Engineer: The target is 4a-hydroxytetrahydrobiopterin dehydratase from unclassified Verrucomicrobiota: MTTTTSSASAEATEEVPQGWTLGPGGLRRELEFKNFAQALAFVVLAGRRAEAADHHPDVDIRWNKVTLALMTHSKGRVTAADYAMARELNGIALEDAVALAPVILAPEGIPLES

The starting nanobody, numbered sequentially along its chain, is: QVQLQESGGGLVQAGGSLRLSCAASGTTSSILNMGWYRQAPGKEREFVATILRSGITIYADSVKGRFTISRDNAKNTVYLQMNSLKPEDTAVYYCAVLEILDRETLDLRFYWGQGTQVTVSS

Modelled complex:
């Protein structure tokens, strides 16, 4: 009689943060903005958080869409650090990206009035 | 609609300080940032500093370390403390407020104050 014993490997037991999906490539989140300027402003805000934590997502910008992907590449899998960074990135107020876009992308040219 | 009232400009010697203020009234719940721009004679209006609703502050490189932006949320008032003033800081300073008009379409509108003159003599 053969008894199968599960491996004792560590697995991520954390709940997938809101807005993220877990797949073979790690944690992924896609965001859509009104335009490129807002998408880029969001990436600036995400970059600030990633630098502060010294843990960085892969970032893909396709005009008004931003895709974030998190995985611990040195380990080839999703780790607690990836879940922590995903939660940290969820702390970015999307309205801050909207507010920041006209400031950072037109520092010399100011929108006057429509 | 948002209305803005600026104050605090004037004439000061190089190395001196001034504090600008701008009070916003009206429909202020939709304000995303409040800040300051300036325009020197013969030049385009340029960004100085802004503070976002979340408290994040952004400064132009030319004023970092010398200017400090702050906000009194209870009064919907933004302040610009300008220290170590230089003659090149001479400009009309405009309070600027960014409002979101529609959260589904993300339509935005800037509101501008009438400006206050800052003159820094050498």
């Amino acid at each position: 009689m053969t008894t199968t014993t599960s491996s004792a490997s560590a697995e991520a037991t954390e709940e997938v943060p809101q807005g993220w999906t877990l797949g073979p490539g790690g944690l992924r989140r896609e965001l859509e903005f009104k335009n490129f300027a807002q998408a880029l402003a969001f990436v600036v805000l995400a970059g600030r958080r990633a630098e502060a934590a010294d843990h960085h997502p892969d970032v893909d910008i396709r005009w008004n869409k931003v895709t974030l992907a998190l995985m611990t590449h040195s380990k080839g899998r999703v780790t607690a650090a990836d879940y922590a960074m995903a939660r940290e990135l969820n702390g970015i107020a999307l309205e801050d990206a909207v507010a920041l876009a006209p400031v950072i992308l037109a520092p010399e040219g100011i929108p006057l009035e429509s | 609609q948002v209305q803005l009232q600026e104050s605090g400009g004037g004439l000061v010697q190089a190395g001196g300080s001034l504090r600008l203020s701008c009070a916003a009234s009206g429909t202020t719940s939709s304000i995303l940032n409040m800040g300051w721009y300036r325009q020197a004679p013969g030049k385009e209006r340029e960004f100085v500093a802004t503070i976002l609703r979340s408290g994040i502050t952004i400064y132009a490189d030319s004023v970092k370390g010398r200017f400090t932006i702050s906000r009194d949320n209870a009064k919907n008032t933004v302040y610009l403390q300008m220290n170590s003033l230089k003659p090149e800081d001479t400009a009309v300073y405009y309070c600027a407020v960014l409002e979101i008009l529609d959260r589904e379409t993300l339509d935005l509108r800037f509101y501008w104050g009438q400006g206050t003159q800052v003159t820094v003599s050498s």

Analyst: Every structure and binding effect here comes from computation, not experiment.

Engineer: Does changing the binder's serine 54 to glycine, leucine 98 to phenylalanine and leucine 108 to proline cost us binding? Ser54 in CDR2 hydrogen-bonds to target Asp96, while Leu98 and Leu108 in CDR3 rest on target Ala99 and Val98.

Analyst: Yes, predicted binding drops, so the parent stays. The mutant has no reliable placement. Glycine removes a hydroxyl, phenylalanine adds bulk and proline constrains the loop, and any could be responsible.

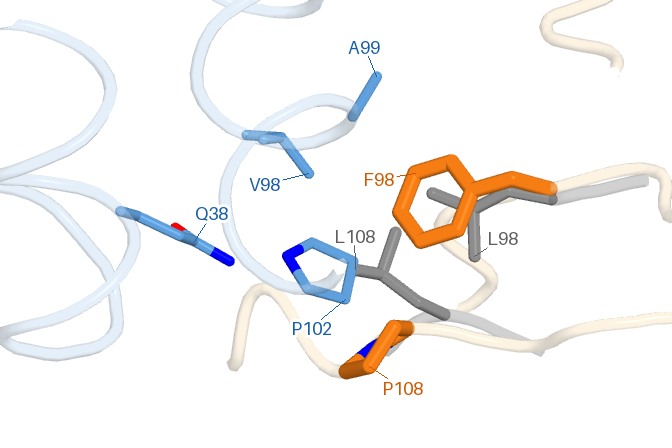
Leucine 98 to phenylalanine and leucine 108 to proline, overlaid on the parent's pose near target Val98 and Ala99, with old side chains gray, new ones orange and target residues blue. Dashes in these pictures mark polar contacts in a single prediction; the discussion ignores those that don't recur across predictions.

Engineer: Can I order isoleucine 56 to lysine, isoleucine 58 to phenylalanine and aspartate 107 to glutamine without worrying about binding? Ile56 grazes target Leu45, Arg48 and Asp96, Ile58 sits against target Leu100, and Asp107 salt-bridges target Lys34.

Analyst: No, binding is expected to fall sharply, and we keep the parent. The modelled arrangement is uncertain. Lysine might repel target Arg48, and glutamine cannot form the salt bridge.

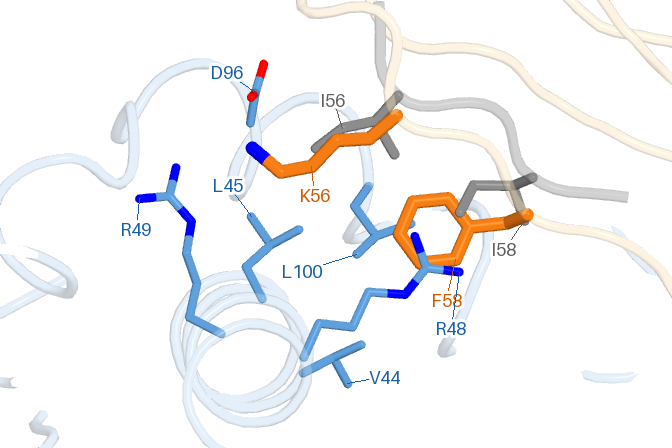
Isoleucine 58 to phenylalanine and isoleucine 56 to lysine, near target Leu45, Arg48 and Leu100.

Engineer: What's your verdict on leucine 52 to valine, threonine 105 to valine and leucine 106 to phenylalanine: help, hindrance or neither? On the target, Leu52 meets Asp96, Thr105 brushes Lys34, and Leu106 lies against Lys34 and Val98.

Analyst: Neither, by prediction, so the parent stands. Val52 adds target Leu100, and Val105 remains peripheral. Phe106 contacts target Phe33, Leu94 and Val98, with a backbone hydrogen bond to Gln38. That site seems to have room for a ring.

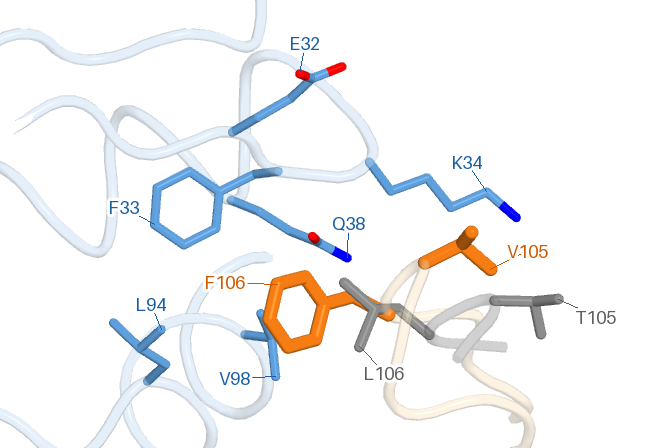
Leucine 106 to phenylalanine and threonine 105 to valine, near target Phe33, Lys34 and Leu94.

Engineer: Does phenylalanine 110 to tyrosine tighten or loosen the modelled complex? This CDR3 ring leans on target Pro102.

Analyst: It tightens it in the model, and this mutant becomes the parent. Tyr110 lies against target Pro111, while binder Thr50 leaves target Val103. Tyrosine keeps a flat face suited to proline, and its hydroxyl may favor a partly exposed site.

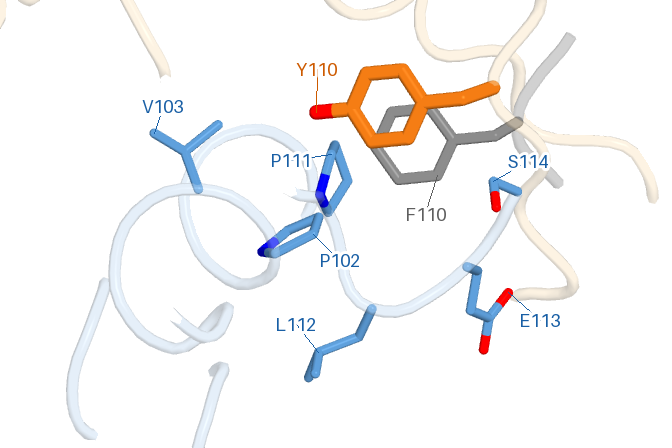
Phenylalanine 110 to tyrosine, near target Pro102 and Pro111.

Engineer: Does leucine 98 to glutamine impair binding? The leucine covers target Ala99.

Analyst: Yes, predicted binding is badly impaired, and we discard it. Gln98 still reaches target Ala99, but binder Asn33 loses its hydrogen bond to that residue's backbone. Binder Leu52 also leaves Ala99, and Leu106 leaves target Lys34. A polar amide probably fits this nonpolar spot poorly and unsettles its neighbors.

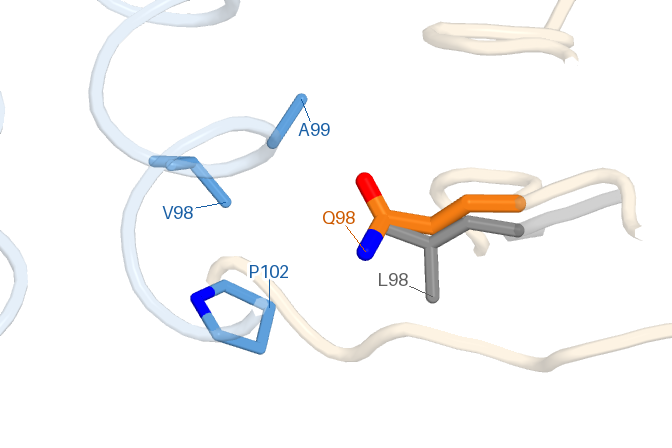
Leucine 98 to glutamine, near target Val98, Ala99 and Pro102.

Engineer: Could isoleucine 56 to aspartate, isoleucine 58 to phenylalanine and leucine 98 to glutamine together give a tighter hold? Ile56 skims target Leu45, Arg48 and Asp96, while Ile58 and Leu98 touch target Leu100 and Ala99.

Analyst: No, the predicted hold stays similar, and the parent remains. Gln98 still meets target Ala99, and the hydrogen bonds from binder Asn33 and Ser54 go. But Asp56 salt-bridges target Arg48, and Phe58 spreads over target Val44, Leu45, Arg48 and Leu100. Since Gln98 alone is so costly, the CDR2 pair apparently compensates.

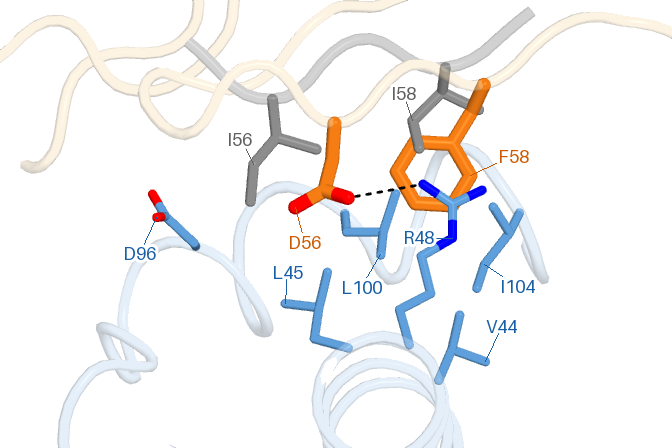
Isoleucine 58 to phenylalanine and isoleucine 56 to aspartate, near target Val44, Arg48 and Leu100.

Engineer: Do we lose binding with isoleucine 56 to aspartate, isoleucine 58 to phenylalanine and leucine 108 to threonine? The isoleucines again face target Arg48 and Leu100, and Leu108 contacts target Val98.

Analyst: No, we gain predicted binding, and all three enter the parent. Phe58 covers target Leu45, Arg48 and Leu100, while Thr108 only grazes target Val98. Binder Tyr110 shifts from target Pro111 to Ile110. Asp56 sits near the like charge of target Asp96, so the ring's broader packing is a plausible benefit, though it isn't isolated.

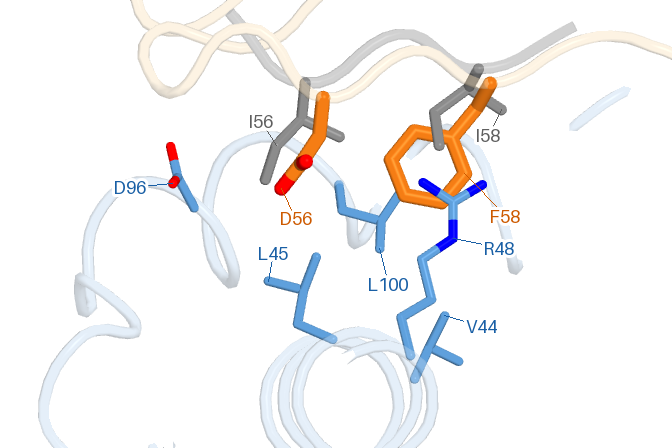
Isoleucine 58 to phenylalanine and isoleucine 56 to aspartate, near target Leu45, Arg48 and Asp96.

Engineer: Is it safe for binding to order phenylalanine 58 to isoleucine, threonine 108 to leucine and tyrosine 110 to phenylalanine? On the target, Phe58 covers Leu45, Arg48 and Leu100, Thr108 brushes Val98, and Tyr110 meets Pro102 and Ile110.

Analyst: No, predicted binding drops steeply, so we keep the parent. Ile58 loses target Leu45 and Phe110 loses target Ile110, although Leu108 contacts target Val98 and Pro102. Only Asp56 now differs from the start, so it seems insufficient without the other changes.

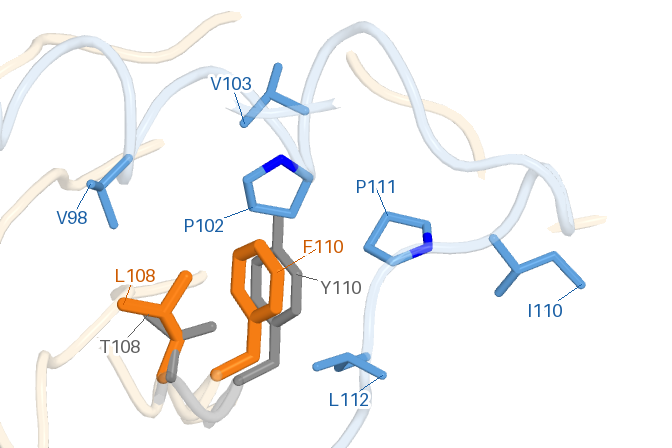
Tyrosine 110 to phenylalanine and threonine 108 to leucine, near target Val98, Pro102 and Ile110.

Engineer: How would you judge asparagine 33 to isoleucine, leucine 52 to asparagine and aspartate 107 to glycine? Asn33 in CDR1 hydrogen-bonds to target Ala99's backbone, Leu52 touches target Asp96 and Ala99, and Asp107 pairs with target Lys34.

Analyst: A major hindrance in the predictions, and none is kept. No dependable complex emerges. A hydrogen bond, a nonpolar side chain and a salt bridge are removed together, so I can't apportion the loss.

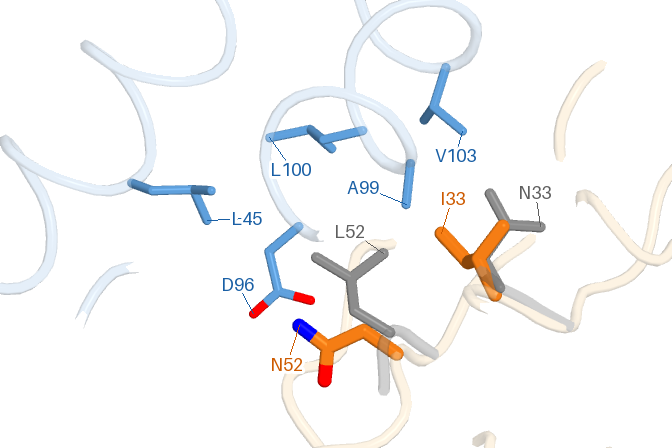
Leucine 52 to asparagine and asparagine 33 to isoleucine, overlaid on the parent's pose near target Asp96 and Ala99.

Engineer: In the model, is the complex tighter or looser with leucine 106 to glutamate? Leu106 rests on target Val98.

Analyst: Neither; the modelled complex is about as tight, and the parent stays. Glu106 lies along target Lys34, Leu94 and Val98 and hydrogen-bonds to Gln38. Binder Asp107 loses its salt bridge, while binder Arg53 and Asp56 gain bridges to target Glu95 and Arg49. The exchanges may cancel.

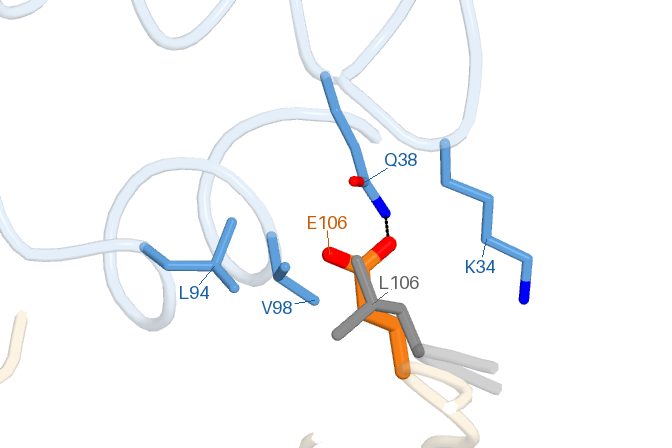
Leucine 106 to glutamate, near target Lys34, Gln38 and Leu94.

Engineer: Is binding impaired by threonine 57 to aspartate, leucine 106 to phenylalanine and tyrosine 110 to lysine? Thr57's backbone hydrogen-bonds to target Arg48, Leu106 touches target Val98, and Tyr110 contacts target Pro102 and Ile110.

Analyst: No, predicted binding is left intact, though the parent isn't replaced. Asp57 retains the backbone bond, and Phe106 reaches target Phe33, Gln38 and Val98. Lys110 only skims target Glu113, and binder Trp112 leaves target Ile110. Phe106's packing and a new bridge from binder Asp56 to target Arg48 may offset those losses.

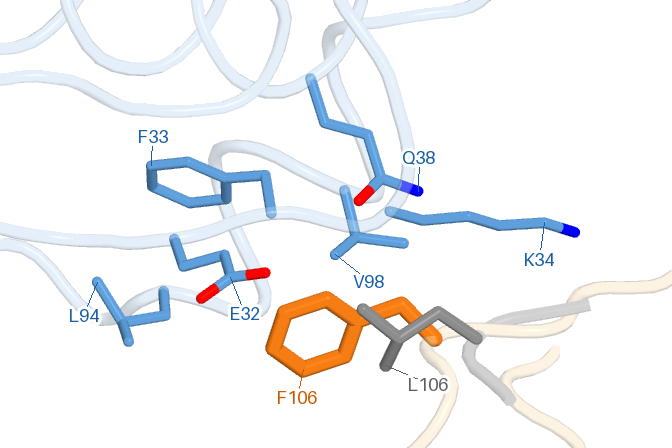
Leucine 106 to phenylalanine, near target Phe33, Gln38 and Val98.

Engineer: Might arginine 53 to tyrosine, arginine 103 to leucine and aspartate 107 to phenylalanine strengthen the hold? Arg53 brushes target Glu95 and Asp96, while Arg103 and Asp107 salt-bridge target Glu95 and Lys34.

Analyst: No, the computed hold is looser, and we pass on it. Tyr53 makes a backbone hydrogen bond to target Asp96, Leu103 finds no lasting partner, and Phe107 touches target Ser114. These contacts probably can't replace the lost charge pairing.

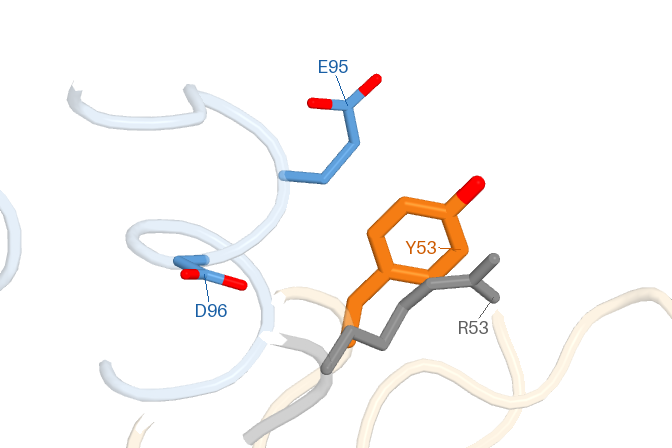
Arginine 53 to tyrosine, near target Glu95 and Asp96.

Engineer: Is there a binding cost to leucine 52 to tyrosine with arginine 109 to tyrosine? Leu52 sits against target Asp96 and Ala99, and Arg109 grazes target Glu113.

Analyst: Yes, a large predicted one, so the parent stands. The mutant can't be placed with confidence. Tyrosine may crowd the target helix at binder position 52, but the change at 109 could matter too.

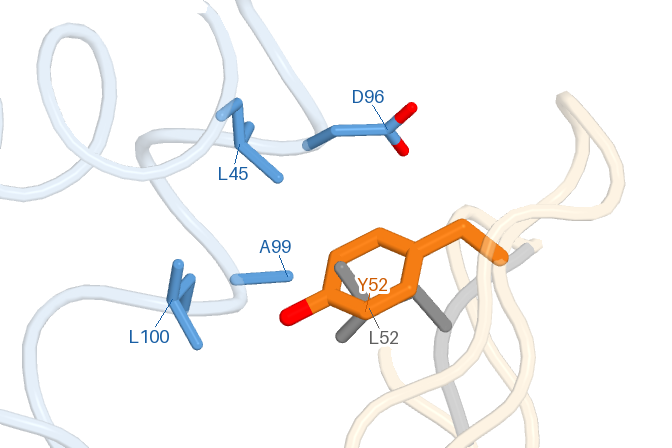
Leucine 52 to tyrosine, near target Leu45, Asp96 and Ala99.

Engineer: Can I order leucine 106 to glutamine and keep our binding? The leucine's partner is target Val98.

Analyst: Yes, binding is expected to hold steady, with no change of parent. Gln106 contacts target Lys34 and Leu94 and hydrogen-bonds to Gln38, and binder Asp56 bridges to target Arg49. Like glutamate, it seems long enough to trade some nonpolar packing for a polar bond.

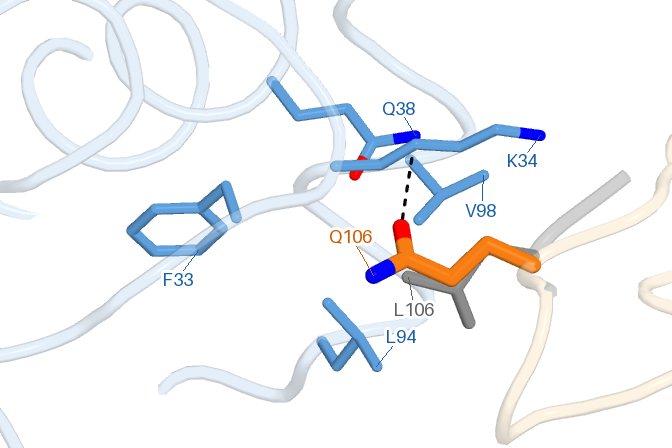
Leucine 106 to glutamine, near target Lys34, Gln38 and Leu94.

Engineer: Help, hindrance or neither: aspartate 56 to isoleucine, leucine 106 to asparagine and arginine 109 to tyrosine? On the target, Asp56 is near Asp96, Leu106 touches Val98, and Arg109 skims Glu113.

Analyst: A severe predicted hindrance, and we drop it. Ile56 only brushes target Leu45, Arg48 and Asp96, Asn106 still touches target Val98, and Tyr109 stays marginal. The contacts explain little, though removing an acid near the target's arginines may hurt. Tyr109 appears in both this mutant and the Tyr52 one, but never alone.

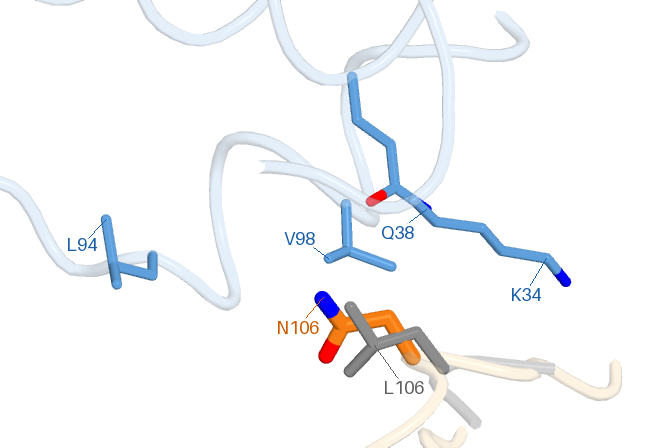
Leucine 106 to asparagine, near target Gln38, Leu94 and Val98.

Engineer: Do asparagine 33 to proline and arginine 109 to lysine tighten or loosen the complex? Asn33 touches target Ala99 and hydrogen-bonds to its backbone, while Arg109 lightly meets target Glu113.

Analyst: They tighten the modelled complex, and both join the parent. Pro33 nestles against target Glu95 and Ala99, and Lys109 has no stable partner. In the binder's framework, Tyr37 and Arg45 gain target Pro111 and Ile110, and Phe47 forms a backbone-to-backbone hydrogen bond with target Glu108. Binder Ser54 loses its bond to target Asp96. Proline may stiffen CDR1, and better framework contact may outweigh the lost bonds.

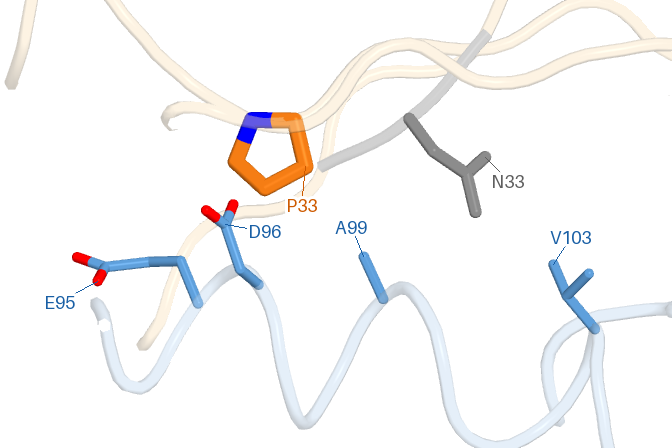
Asparagine 33 to proline, near target Glu95 and Ala99.

Engineer: Does binding suffer with methionine 34 to serine, serine 54 to lysine and glutamate 104 to arginine? Ser54 has a backbone hydrogen bond to target Asp96 in this parent, and the others make no persistent contact.

Analyst: No, predicted binding improves, and this becomes the parent. Lys54 keeps the backbone bond and reaches target Ala93, while Ser34 and Arg104 stay off the target. Binder Leu52 and Asp56 gain target Leu45, and binder Arg53 settles on target Glu95. Added positive charge may suit this acidic stretch, but no single mutation can be credited.

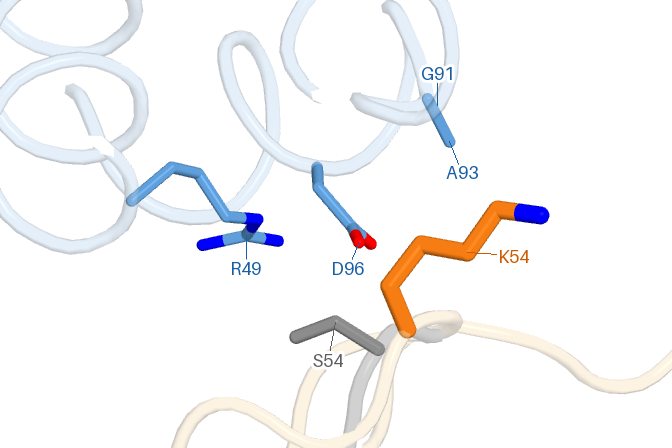
Serine 54 to lysine, near target Ala93 and Asp96.

Engineer: Could leucine 52 to isoleucine, threonine 105 to glutamine and leucine 106 to glutamate grip more tightly? On the target, Leu52 contacts Leu45 and Asp96, Thr105 brushes Lys34, and Leu106 covers Phe33, Lys34, Leu94 and Val98.

Analyst: No, the predicted hold is much looser, so the parent stays. Ile52 loses target Leu45, Gln105 lacks a steady partner, and Glu106 retains only target Leu94. Binder Tyr37 and Arg45 let go of the target loop, and binder Lys54 nears the like charge of target Arg49. Glu106 alone is tolerated in an earlier parent, so the cause may be the other mutations or the changed surroundings.

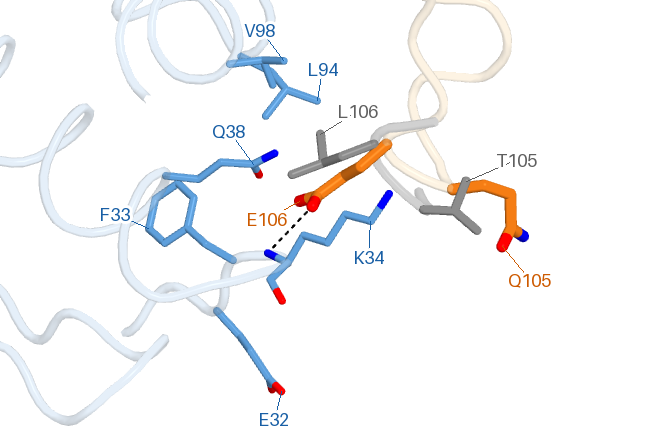
Leucine 106 to glutamate and threonine 105 to glutamine, near target Phe33, Lys34 and Leu94.

Engineer: Which design comes out best overall?

Analyst: The current parent, with a confidently modelled interface and far better predicted binding than the start. It carries Pro33, Ser34, Lys54, Asp56, Phe58, Arg104, Thr108, Lys109 and Tyr110.

Its sequence is: QVQLQESGGGLVQAGGSLRLSCAASGTTSSILPSGWYRQAPGKEREFVATILRKGDTFYADSVKGRFTISRDNAKNTVYLQMNSLKPEDTAVYYCAVLEILDRRTLDTKYYWGQGTQVTVSS

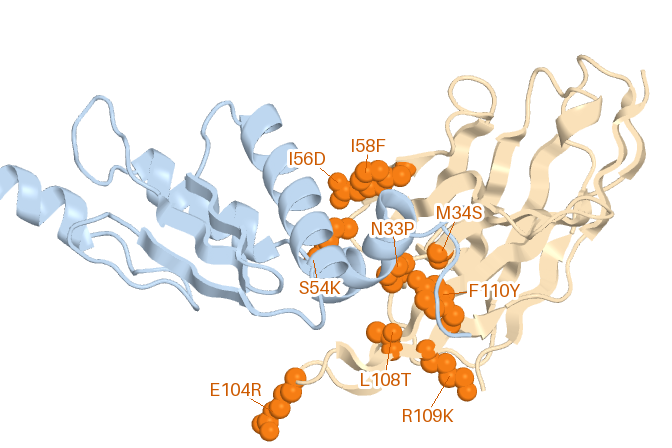
The final complex, with the target pale blue, the binder pale orange and side chains that differ from the start as orange spheres.

Engineer: What does this target want from a binder?

Analyst: The predictions favor nonpolar cover for its helices: Phe58 over target Val44, Leu45 and Leu100, Leu52 beside target Leu45, and Pro33 and Leu98 on target Ala99. Around these they favor matching charges, with binder Asp56 facing target Arg48 and Arg49, binder Arg53 and Arg103 facing target Glu95, and binder Asp107 facing target Lys34. The target loop from Glu108 to Glu113 suits binder Tyr110 and the framework aromatics Tyr37, Phe47 and Trp112. Binder position 106 is more forgiving, accepting leucine, phenylalanine, glutamine or glutamate in earlier parents.

The clearest thing to avoid is glutamine at binder position 98. The predictions also disfavor mutants that replace Asp107, put lysine at 56, or put tyrosine at 52 or 109, though each of those comes with other mutations.